# Nanobody recognition of a putative anti-sigma-factor antagonist

The target is a putative anti-sigma-factor antagonist from Magnetofaba australis.

Target sequence: MMSDSSIDIKISGRNVAITPRGKLSINNGFDETRPVLNQFRDEKAESIEVDLTHCTHIDSSGLGLLLMLQEACANKVRLLHPQPGVASVLKTALMERIMEVVA

Starting nanobody, numbered sequentially: QVQLVESGGGLVQPGGSLRLSCAASGFNFSKTMFNWYRQVPGQGLEWVTSILENGYTFYADSVKGRFTVSRDNPKSTVSLQMNSLKPEDTGVYYCMALDMSGDVVRHWGQGTQVTVSS

The predicted pose of the binder on its target:
Amino acid sequence: MMSDSSIDIKISGRNVAITPRGKLSINNGFDETRPVLNQFRDEKAESIEVDLTHCTHIDSSGLGLLLMLQEACANKVRLLHPQPGVASVLKTALMERIMEVVA
Amino acid sequence: QVQLVESGGGLVQPGGSLRLSCAASGFNFSKTMFNWYRQVPGQGLEWVTSILENGYTFYADSVKGRFTVSRDNPKSTVSLQMNSLKPEDTGVYYCMALDMSGDVVRHWGQGTQVTVSS
Repeated sequence: MMSDSSIDIKISGRNVAITPRGKLSINNGFDETRPVLNQFRDEKAESIEVDLTHCTHIDSSGLGLLLMLQEACANKVRLLHPQPGVASVLKTALMERIMEVVA
Repeated sequence: QVQLVESGGGLVQPGGSLRLSCAASGFNFSKTMFNWYRQVPGQGLEWVTSILENGYTFYADSVKGRFTVSRDNPKSTVSLQMNSLKPEDTGVYYCMALDMSGDVVRHWGQGTQVTVSS
């Protein structure tokens, strides 16, 4: 059941805005992000911003999804406004050493 | 007790190869994401590569095409094959385990020195 989880994606040229709501995991985000991964496989996106304001949970497969997005981006992916629980996971995973985390 | 023990470091000439190993115990290896970081003297830790529990791998741009990470779940070992080594690859290489089976917990190994020099 995909009760409260969703993901919105907006592509403008080579700039991508991704807004997950609820749990970010491969089961809740891969189908929606696959077009981004496919579109920018060869010619990378200039920016990918993931607005985590409404993301309540992230598991290891969700971290994997963020790493896939980083591979599609020429610059560091920006993870915006994580809630305290998600921010703690990102910090423990040292995601700030791979991409940009913006409070 | 959780343990991560790196080995396989050493002195090698530019263009050479080394294979690092990370032996893990004390946690559920098959459910754990593993990472390699390196510490260059006088600088912070630099992410090198990650390998997920399902075997997907990711690499920093500076090592892509030259380094290969792998895991052997039956032997509880993560390996880093480093080819075409350059002086800028010099550093202490750390294995890091990220266990997300319960509360998210990070474990570090002790590190192994890699020196690439003529």

All structures and binding effects described here are computed, not measured.

## Design 1

Judged against the starting baseline, Ser50→Arg, Tyr56→Leu and Arg106→Lys confer greatly diminished predicted binding and are dropped. In the baseline, binder Ser50 grazes target Leu67, Tyr56 rests on target Met68, and Arg106 hydrogen-bonds to the target backbone at Lys91 and Thr92. Lysine may be unable to reproduce arginine's branched hydrogen bonding, but no reliable pose emerges, and the changes cannot be separated.

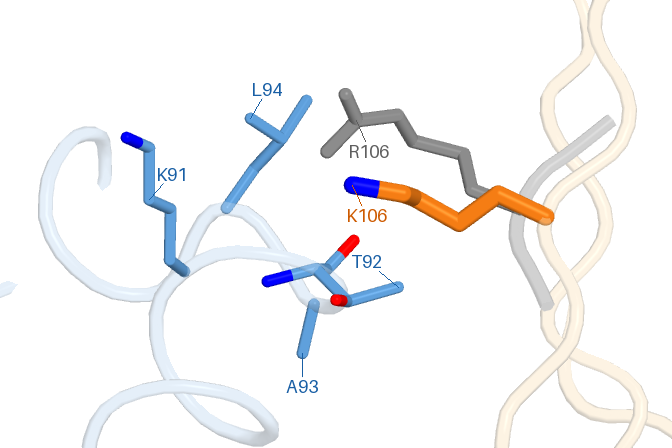
Arg106→Lys overlaid on the baseline pose near target Lys91, Thr92 and Leu94, with the old side chain gray, the new one orange and target residues blue. Throughout, dashed lines are the polar contacts of just the one model drawn; the text follows the consensus of the predictions, so the two can differ.

## Design 2

With Leu52→Lys, affinity will probably fall sharply. Binder Leu52, in CDR2, lies against target Gly64, where the absence of a side chain exposes the helix surface. The new binding arrangement is uncertain, but a charged group may be poorly accommodated in so close a fit. Leucine stays.

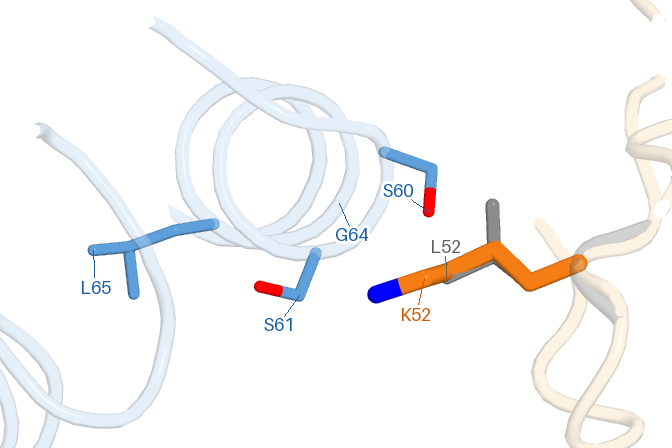
Leu52→Lys overlaid on the baseline pose near target Ser60, Ser61, Gly64 and Leu65.

## Design 3

Bearing Val105→His, the binder is predicted to bind more strongly, and this design becomes the baseline. Both side chains only brush target Thr92 from CDR3, so the contacts do not explain the gain.

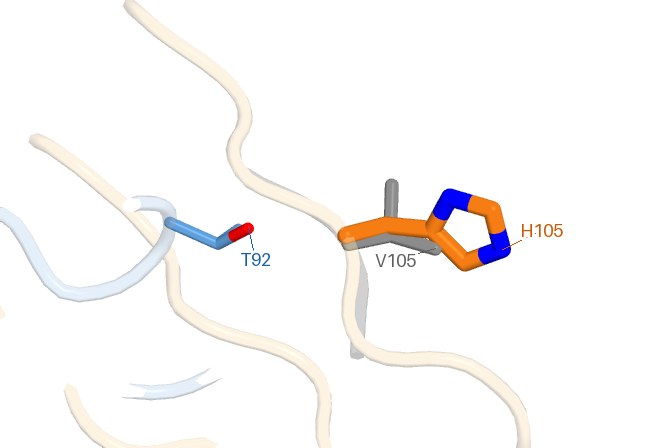
Val105→His beside target Thr92.

## Design 4

As long as Ser50→Ile, His105→Tyr and Arg106→Asp are included, the binder is expected to fall far short of the baseline, which stands. No dependable pose is found. Aspartate cannot donate arginine's hydrogen bonds to the target backbone, a plausible liability, although the other changes may contribute.

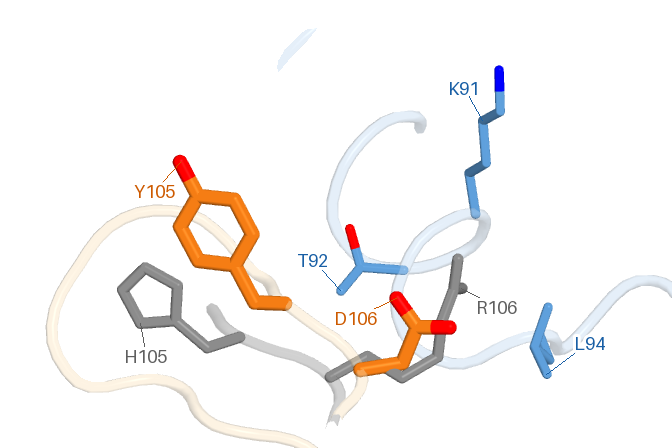
Arg106→Asp and His105→Tyr overlaid on the baseline pose near target Lys91, Thr92 and Leu94.

## Design 5

Relative to the baseline, Phe58→Leu confers much weaker predicted binding. The CDR2 phenylalanine spans target Gly64, Leu67, Met68 and Glu71. Leucine keeps the last three but misses Gly64, while binder Met100 loses target Leu63. A broad, flat ring seems to cover this helix better than a branched chain, and it is retained.

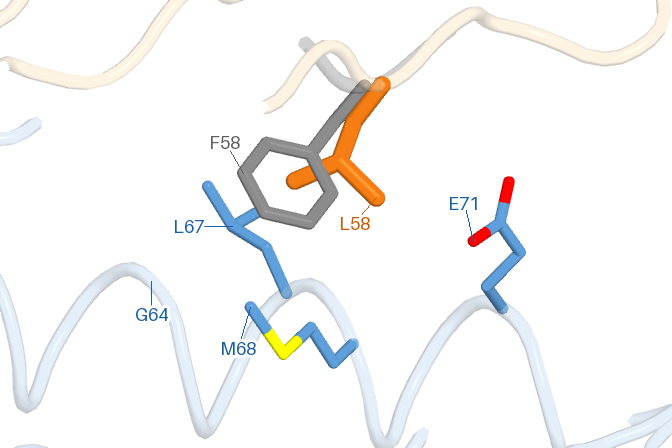
Phe58→Leu among target Gly64, Leu67, Met68 and Glu71.

## Design 6

In the event of Met100→Asp, affinity will probably stay about the same, so the baseline is unchanged. The CDR3 methionine lies against target Asp59, Ser60 and Leu63. Aspartate hydrogen-bonds to the backbone and side chain of Ser60, but brings a like charge near Asp59, and binder Val104 loses target Thr92. Gains and costs appear to cancel.

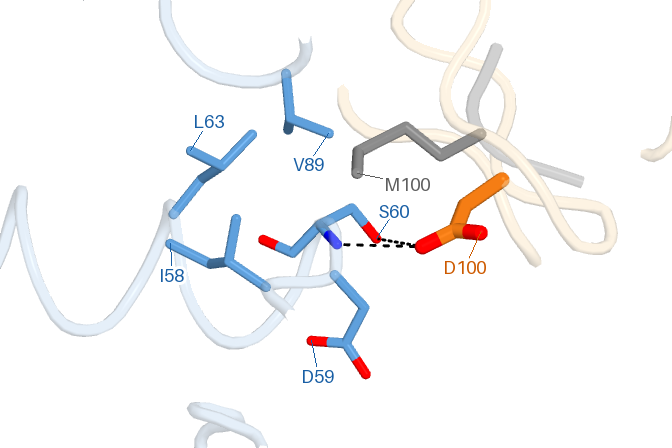
Met100→Asp near target Asp59, Ser60 and Leu63.

## Design 7

Carrying Ser50→Val, Tyr56→Val and Phe58→Val, the binder is predicted to bind far less strongly, and the set is discarded. Binder Val50 now meets target Leu67, but Val56 only skims target Met68, and Val58 loses target Gly64 and Met68. New framework contacts, including a salt bridge from binder Asp61 to target Lys44, apparently cannot make up for the missing rings.

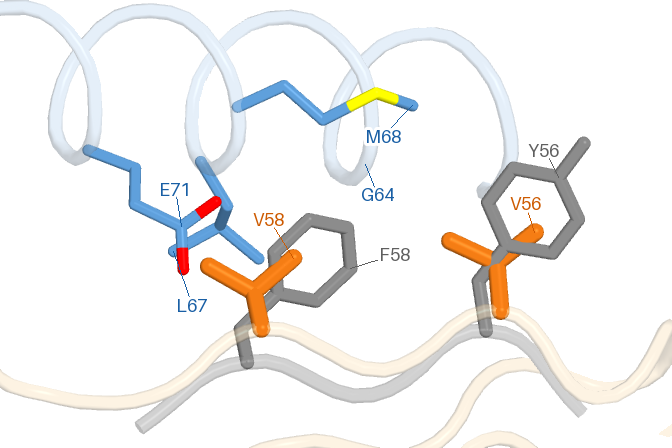
Phe58→Val and Tyr56→Val near target Gly64, Leu67, Met68 and Glu71.

## Design 8

With Asp99→Glu, Met100→Asp and Val104→Ile included, the binder is expected to outbind the baseline, and all three are adopted. Binder Asp100 again hydrogen-bonds to target Ser60. The larger Ile104 keeps target Val89 and trades Thr92 for Ser60, while position 99 has no lasting contact before or after. Since Met100→Asp alone is about neutral, the gain presumably needs one or both companions.

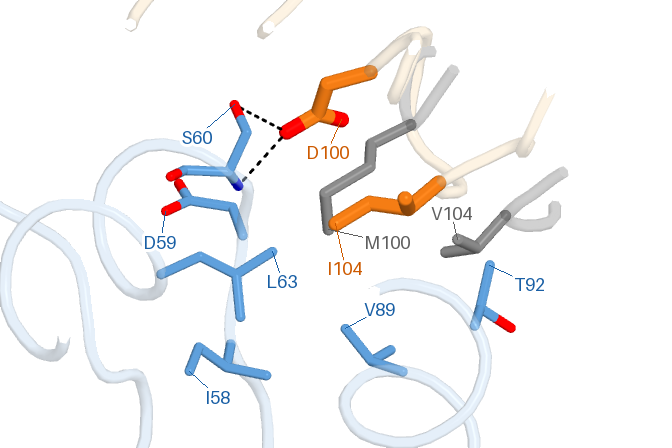
Met100→Asp and Val104→Ile near target Asp59, Ser60, Val89 and Thr92.

## Design 9

Judged against this new baseline, Glu53→Asp, Tyr56→Asp and Arg106→Tyr confer greatly diminished predicted binding and are set aside. They shorten the side chain that hydrogen-bonds to target Ser60, replace the ring on target Met68 with a charge, and remove arginine's backbone bonds. Any could matter, and the resulting pose is unresolved.

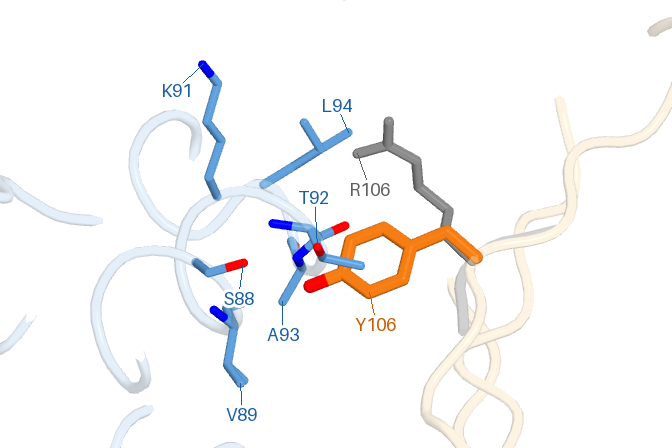
Arg106→Tyr overlaid on the baseline pose near target Lys91, Thr92 and Leu94.

## Design 10

In the event of Met96→Gly, Asp100→His and Arg106→Thr, affinity will probably drop steeply, so the baseline holds. No credible complex is modelled. Glycine removes the nonpolar side chain touching target Leu94, histidine may disturb the bonds to target Ser60, and threonine is likely too short to reach the backbone that Arg106 engages.

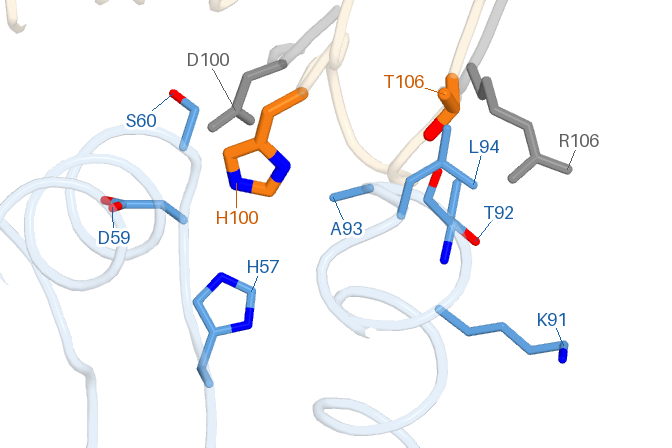
Arg106→Thr and Asp100→His near target Asp59, Ser60, Lys91 and Thr92.

## Design 11

Bearing Glu53→Gln, Asp100→Ser and Ile104→Ala, the binder is predicted to bind much less strongly, and none is kept. It settles in a different pose: Gln53 hydrogen-bonds to the backbone of target Gly64, Ser100 meets target Leu37 and Met68, and Ala104 has no stable partner. All three original side chains touch target Ser60, suggesting that together they help position the binder.

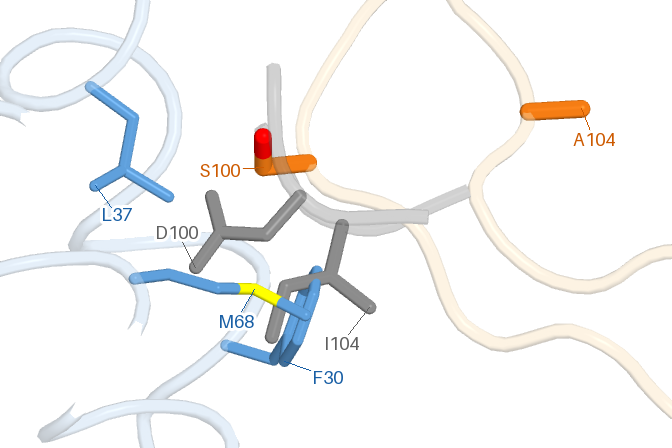
Asp100→Ser and Ile104→Ala near target Phe30, Leu37 and Met68, with the earlier binder overlaid on this design's pose.

## Design 12

As long as Phe58→His, Asp100→Ser and Arg106→Lys are present, the binder is expected to trail far behind the baseline, which remains. Histidine offers target Leu67 and Met68 a smaller, more polar ring, while the other changes alter hydrogen bonding to target Ser60, Lys91 and Thr92. Without a trustworthy pose, the cause stays open.

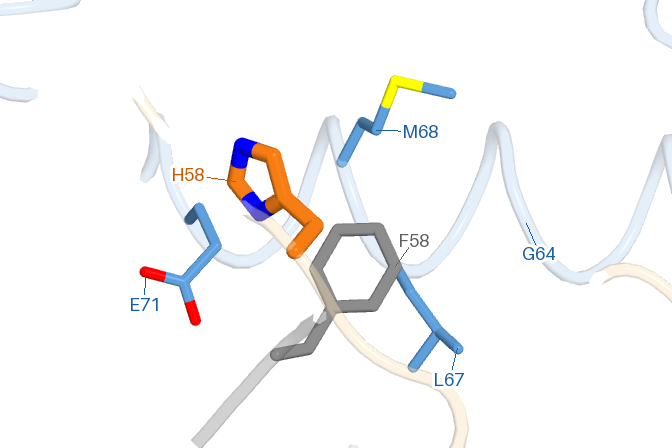
Phe58→His near target Gly64, Leu67, Met68 and Glu71.

## Design 13

Compared with the baseline, Ser50→Gly, Phe58→Ser and Leu98→Phe confer far weaker predicted binding and are not retained. The binder's placement is uncertain. The first two strip away side-chain surface facing target Leu67, and the third may crowd the spot where binder Leu98 fits against target Ala93.

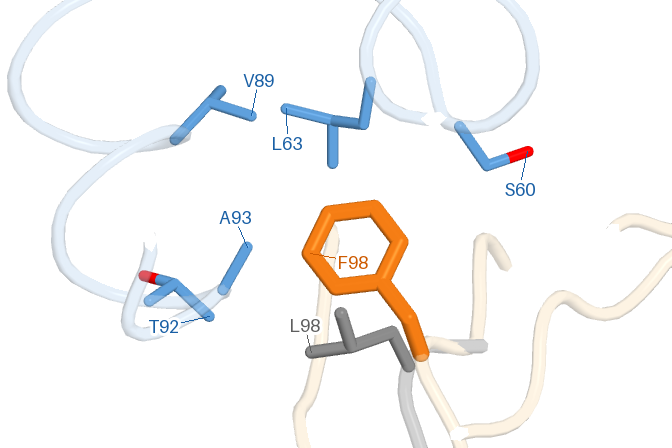
Leu98→Phe near target Leu63, Val89, Thr92 and Ala93.

## Design 14

With Ser50→Thr, Tyr56→His and Asp100→Ala, affinity will probably decrease greatly, leaving the baseline in place. Alanine has neither aspartate's bonds to target Ser60 nor methionine's reach, and histidine may cover target Met68 less well than tyrosine. No firm pose is available to test either inference.

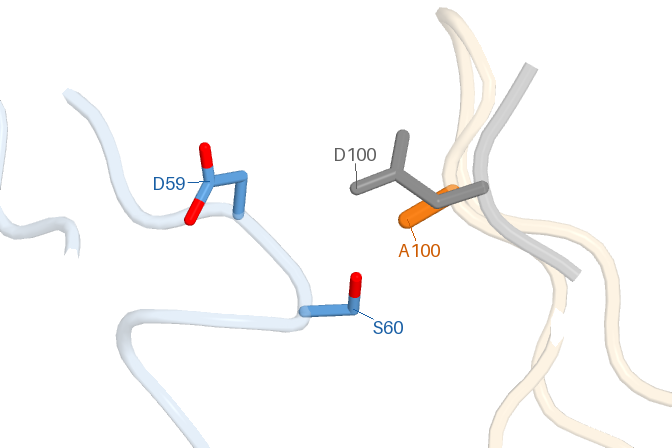
Asp100→Ala overlaid on the baseline pose beside target Asp59 and Ser60.

## Design 15

Bearing Glu53→Pro, Phe58→Tyr and Ser101→Gly, the binder is predicted to bind far less strongly, and the set is dropped. Tyr58 keeps target Leu67 and Met68 and adds Gly64 and Glu71, while position 101 stays out of steady contact. Pro53, however, loses the hydrogen bond to target Ser60 and may distort CDR2. Binder Lys64 also approaches the like-charged target Lys44, another possible cost.

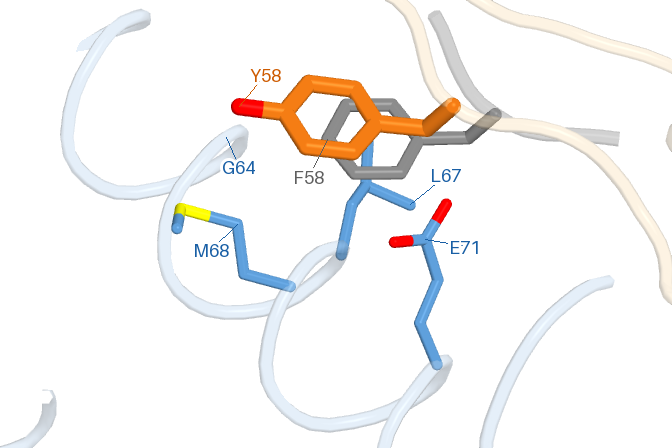
Phe58→Tyr among target Gly64, Leu67, Met68 and Glu71.

## Design 16

As long as Ile104→Asn is included, the binder is expected to underperform the baseline by a wide margin. Binder Ile104 nestles against target Ser60 and Val89, whereas asparagine yields no reliable pose. Valine also serves here, so the site probably favors a branched hydrocarbon over an amide that must shed water. Isoleucine stays.

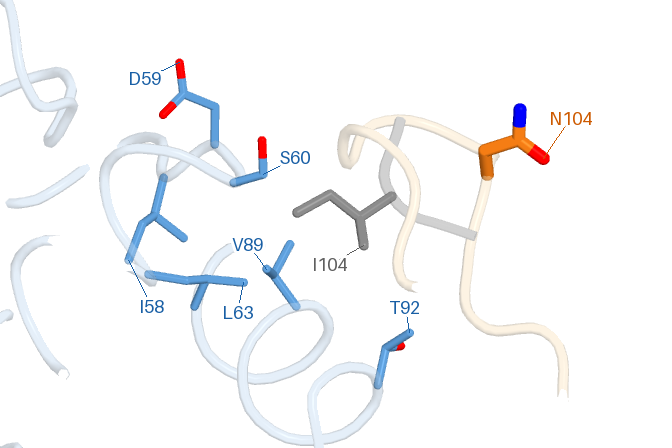
Ile104→Asn overlaid on the baseline pose near target Ser60, Leu63, Val89 and Thr92.

## Design 17

Judged against the baseline, Asp100→Leu confers greatly diminished predicted binding, so aspartate remains. Leucine relieves the charge repulsion and touches target Asp59 and Ser60, but forms no hydrogen bonds, and binder Ile104 shifts from target Ser60 to Thr92. Methionine matches aspartate in design 6 and also reaches target Leu63, so leucine may offer the advantages of neither.

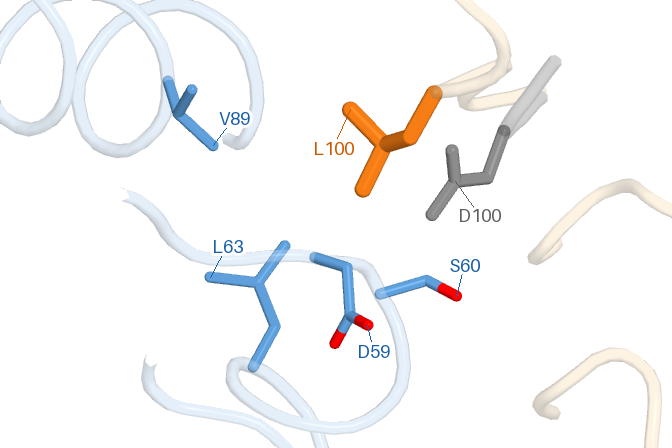
Asp100→Leu near target Asp59, Ser60, Leu63 and Val89.

## Design 18

In the event of Glu53→Leu, Leu98→Lys and Asp100→Asn, affinity will probably fall sharply, and the baseline is kept. Both acidic side chains that bond to target Ser60 are replaced, and a charge takes over the nonpolar contact with target Ala93. Either could be costly, but no convincing pose is obtained.

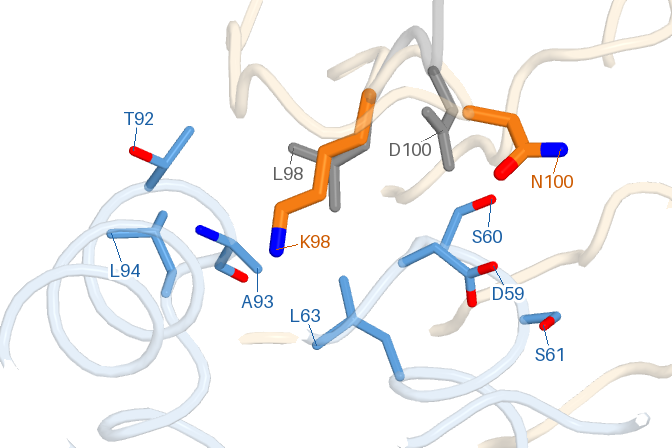
Asp100→Asn and Leu98→Lys overlaid on the baseline pose near target Asp59, Ser60, Thr92 and Ala93.

## Design 19

Bearing Ser30→Gly, Thr32→Ser and Ser101→Gly, the binder is predicted to bind more strongly, and all three are adopted. None of these positions, two in CDR1 and one in CDR3, steadily touches the target before or after. Smaller residues might let the loops settle more easily, but the contacts offer no explanation.

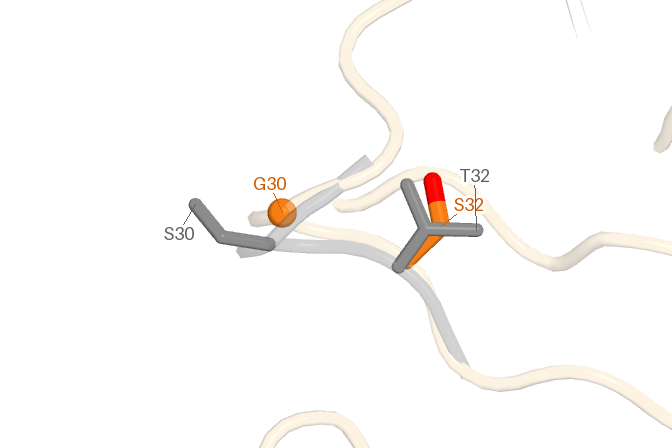
Ser30→Gly and Thr32→Ser, with no target residue near enough to be drawn.

## What the target asks of a binder

Design 19 is the best overall, with a confidently modelled interface and far stronger predicted binding than the start. It combines the changes of designs 3, 8 and 19.

Final sequence: QVQLVESGGGLVQPGGSLRLSCAASGFNFGKSMFNWYRQVPGQGLEWVTSILENGYTFYADSVKGRFTVSRDNPKSTVSLQMNSLKPEDTGVYYCMALEDGGDIHRHWGQGTQVTVSS

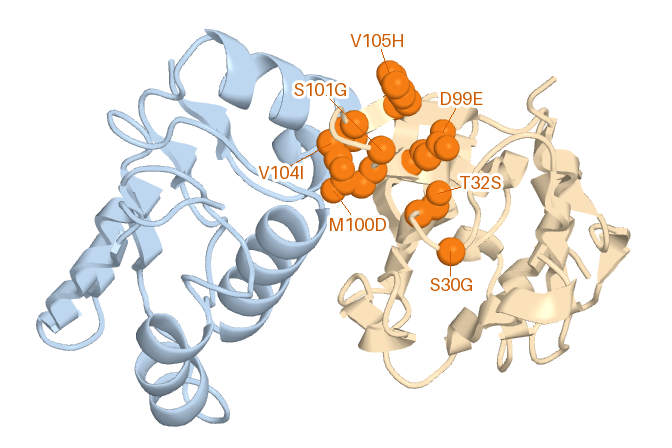
The final complex, with the target pale blue, the binder pale orange and side chains that differ from the start as orange spheres.

The predictions favor nonpolar cover for the target helix bearing Gly64, Leu67 and Met68, supplied by binder Leu52, Tyr56 and Phe58. Toward target Leu94, Arg97 and Ile98, the binder presents the framework aromatics Tyr37, Trp47 and Trp108, with a backbone hydrogen bond from Leu45 to Arg97. These framework positions are untested.

In CDR3, the favored side chains are leucine at 98 against target Thr92 and Ala93, aspartate at 100 bonding to target Ser60, and a branched hydrocarbon at 104 against target Val89. Arg106 bonds to the backbone of target Thr92. Every design replacing Tyr56, Leu98 or Arg106 fares much worse, although none changes them alone.

Single changes give the clearest predicted warnings: avoid lysine at binder position 52, leucine at 58 or 100, and asparagine at 104. The predictions favor preserving the main contacts while making modest changes within CDR3 and at loop positions that touch the target little or not at all.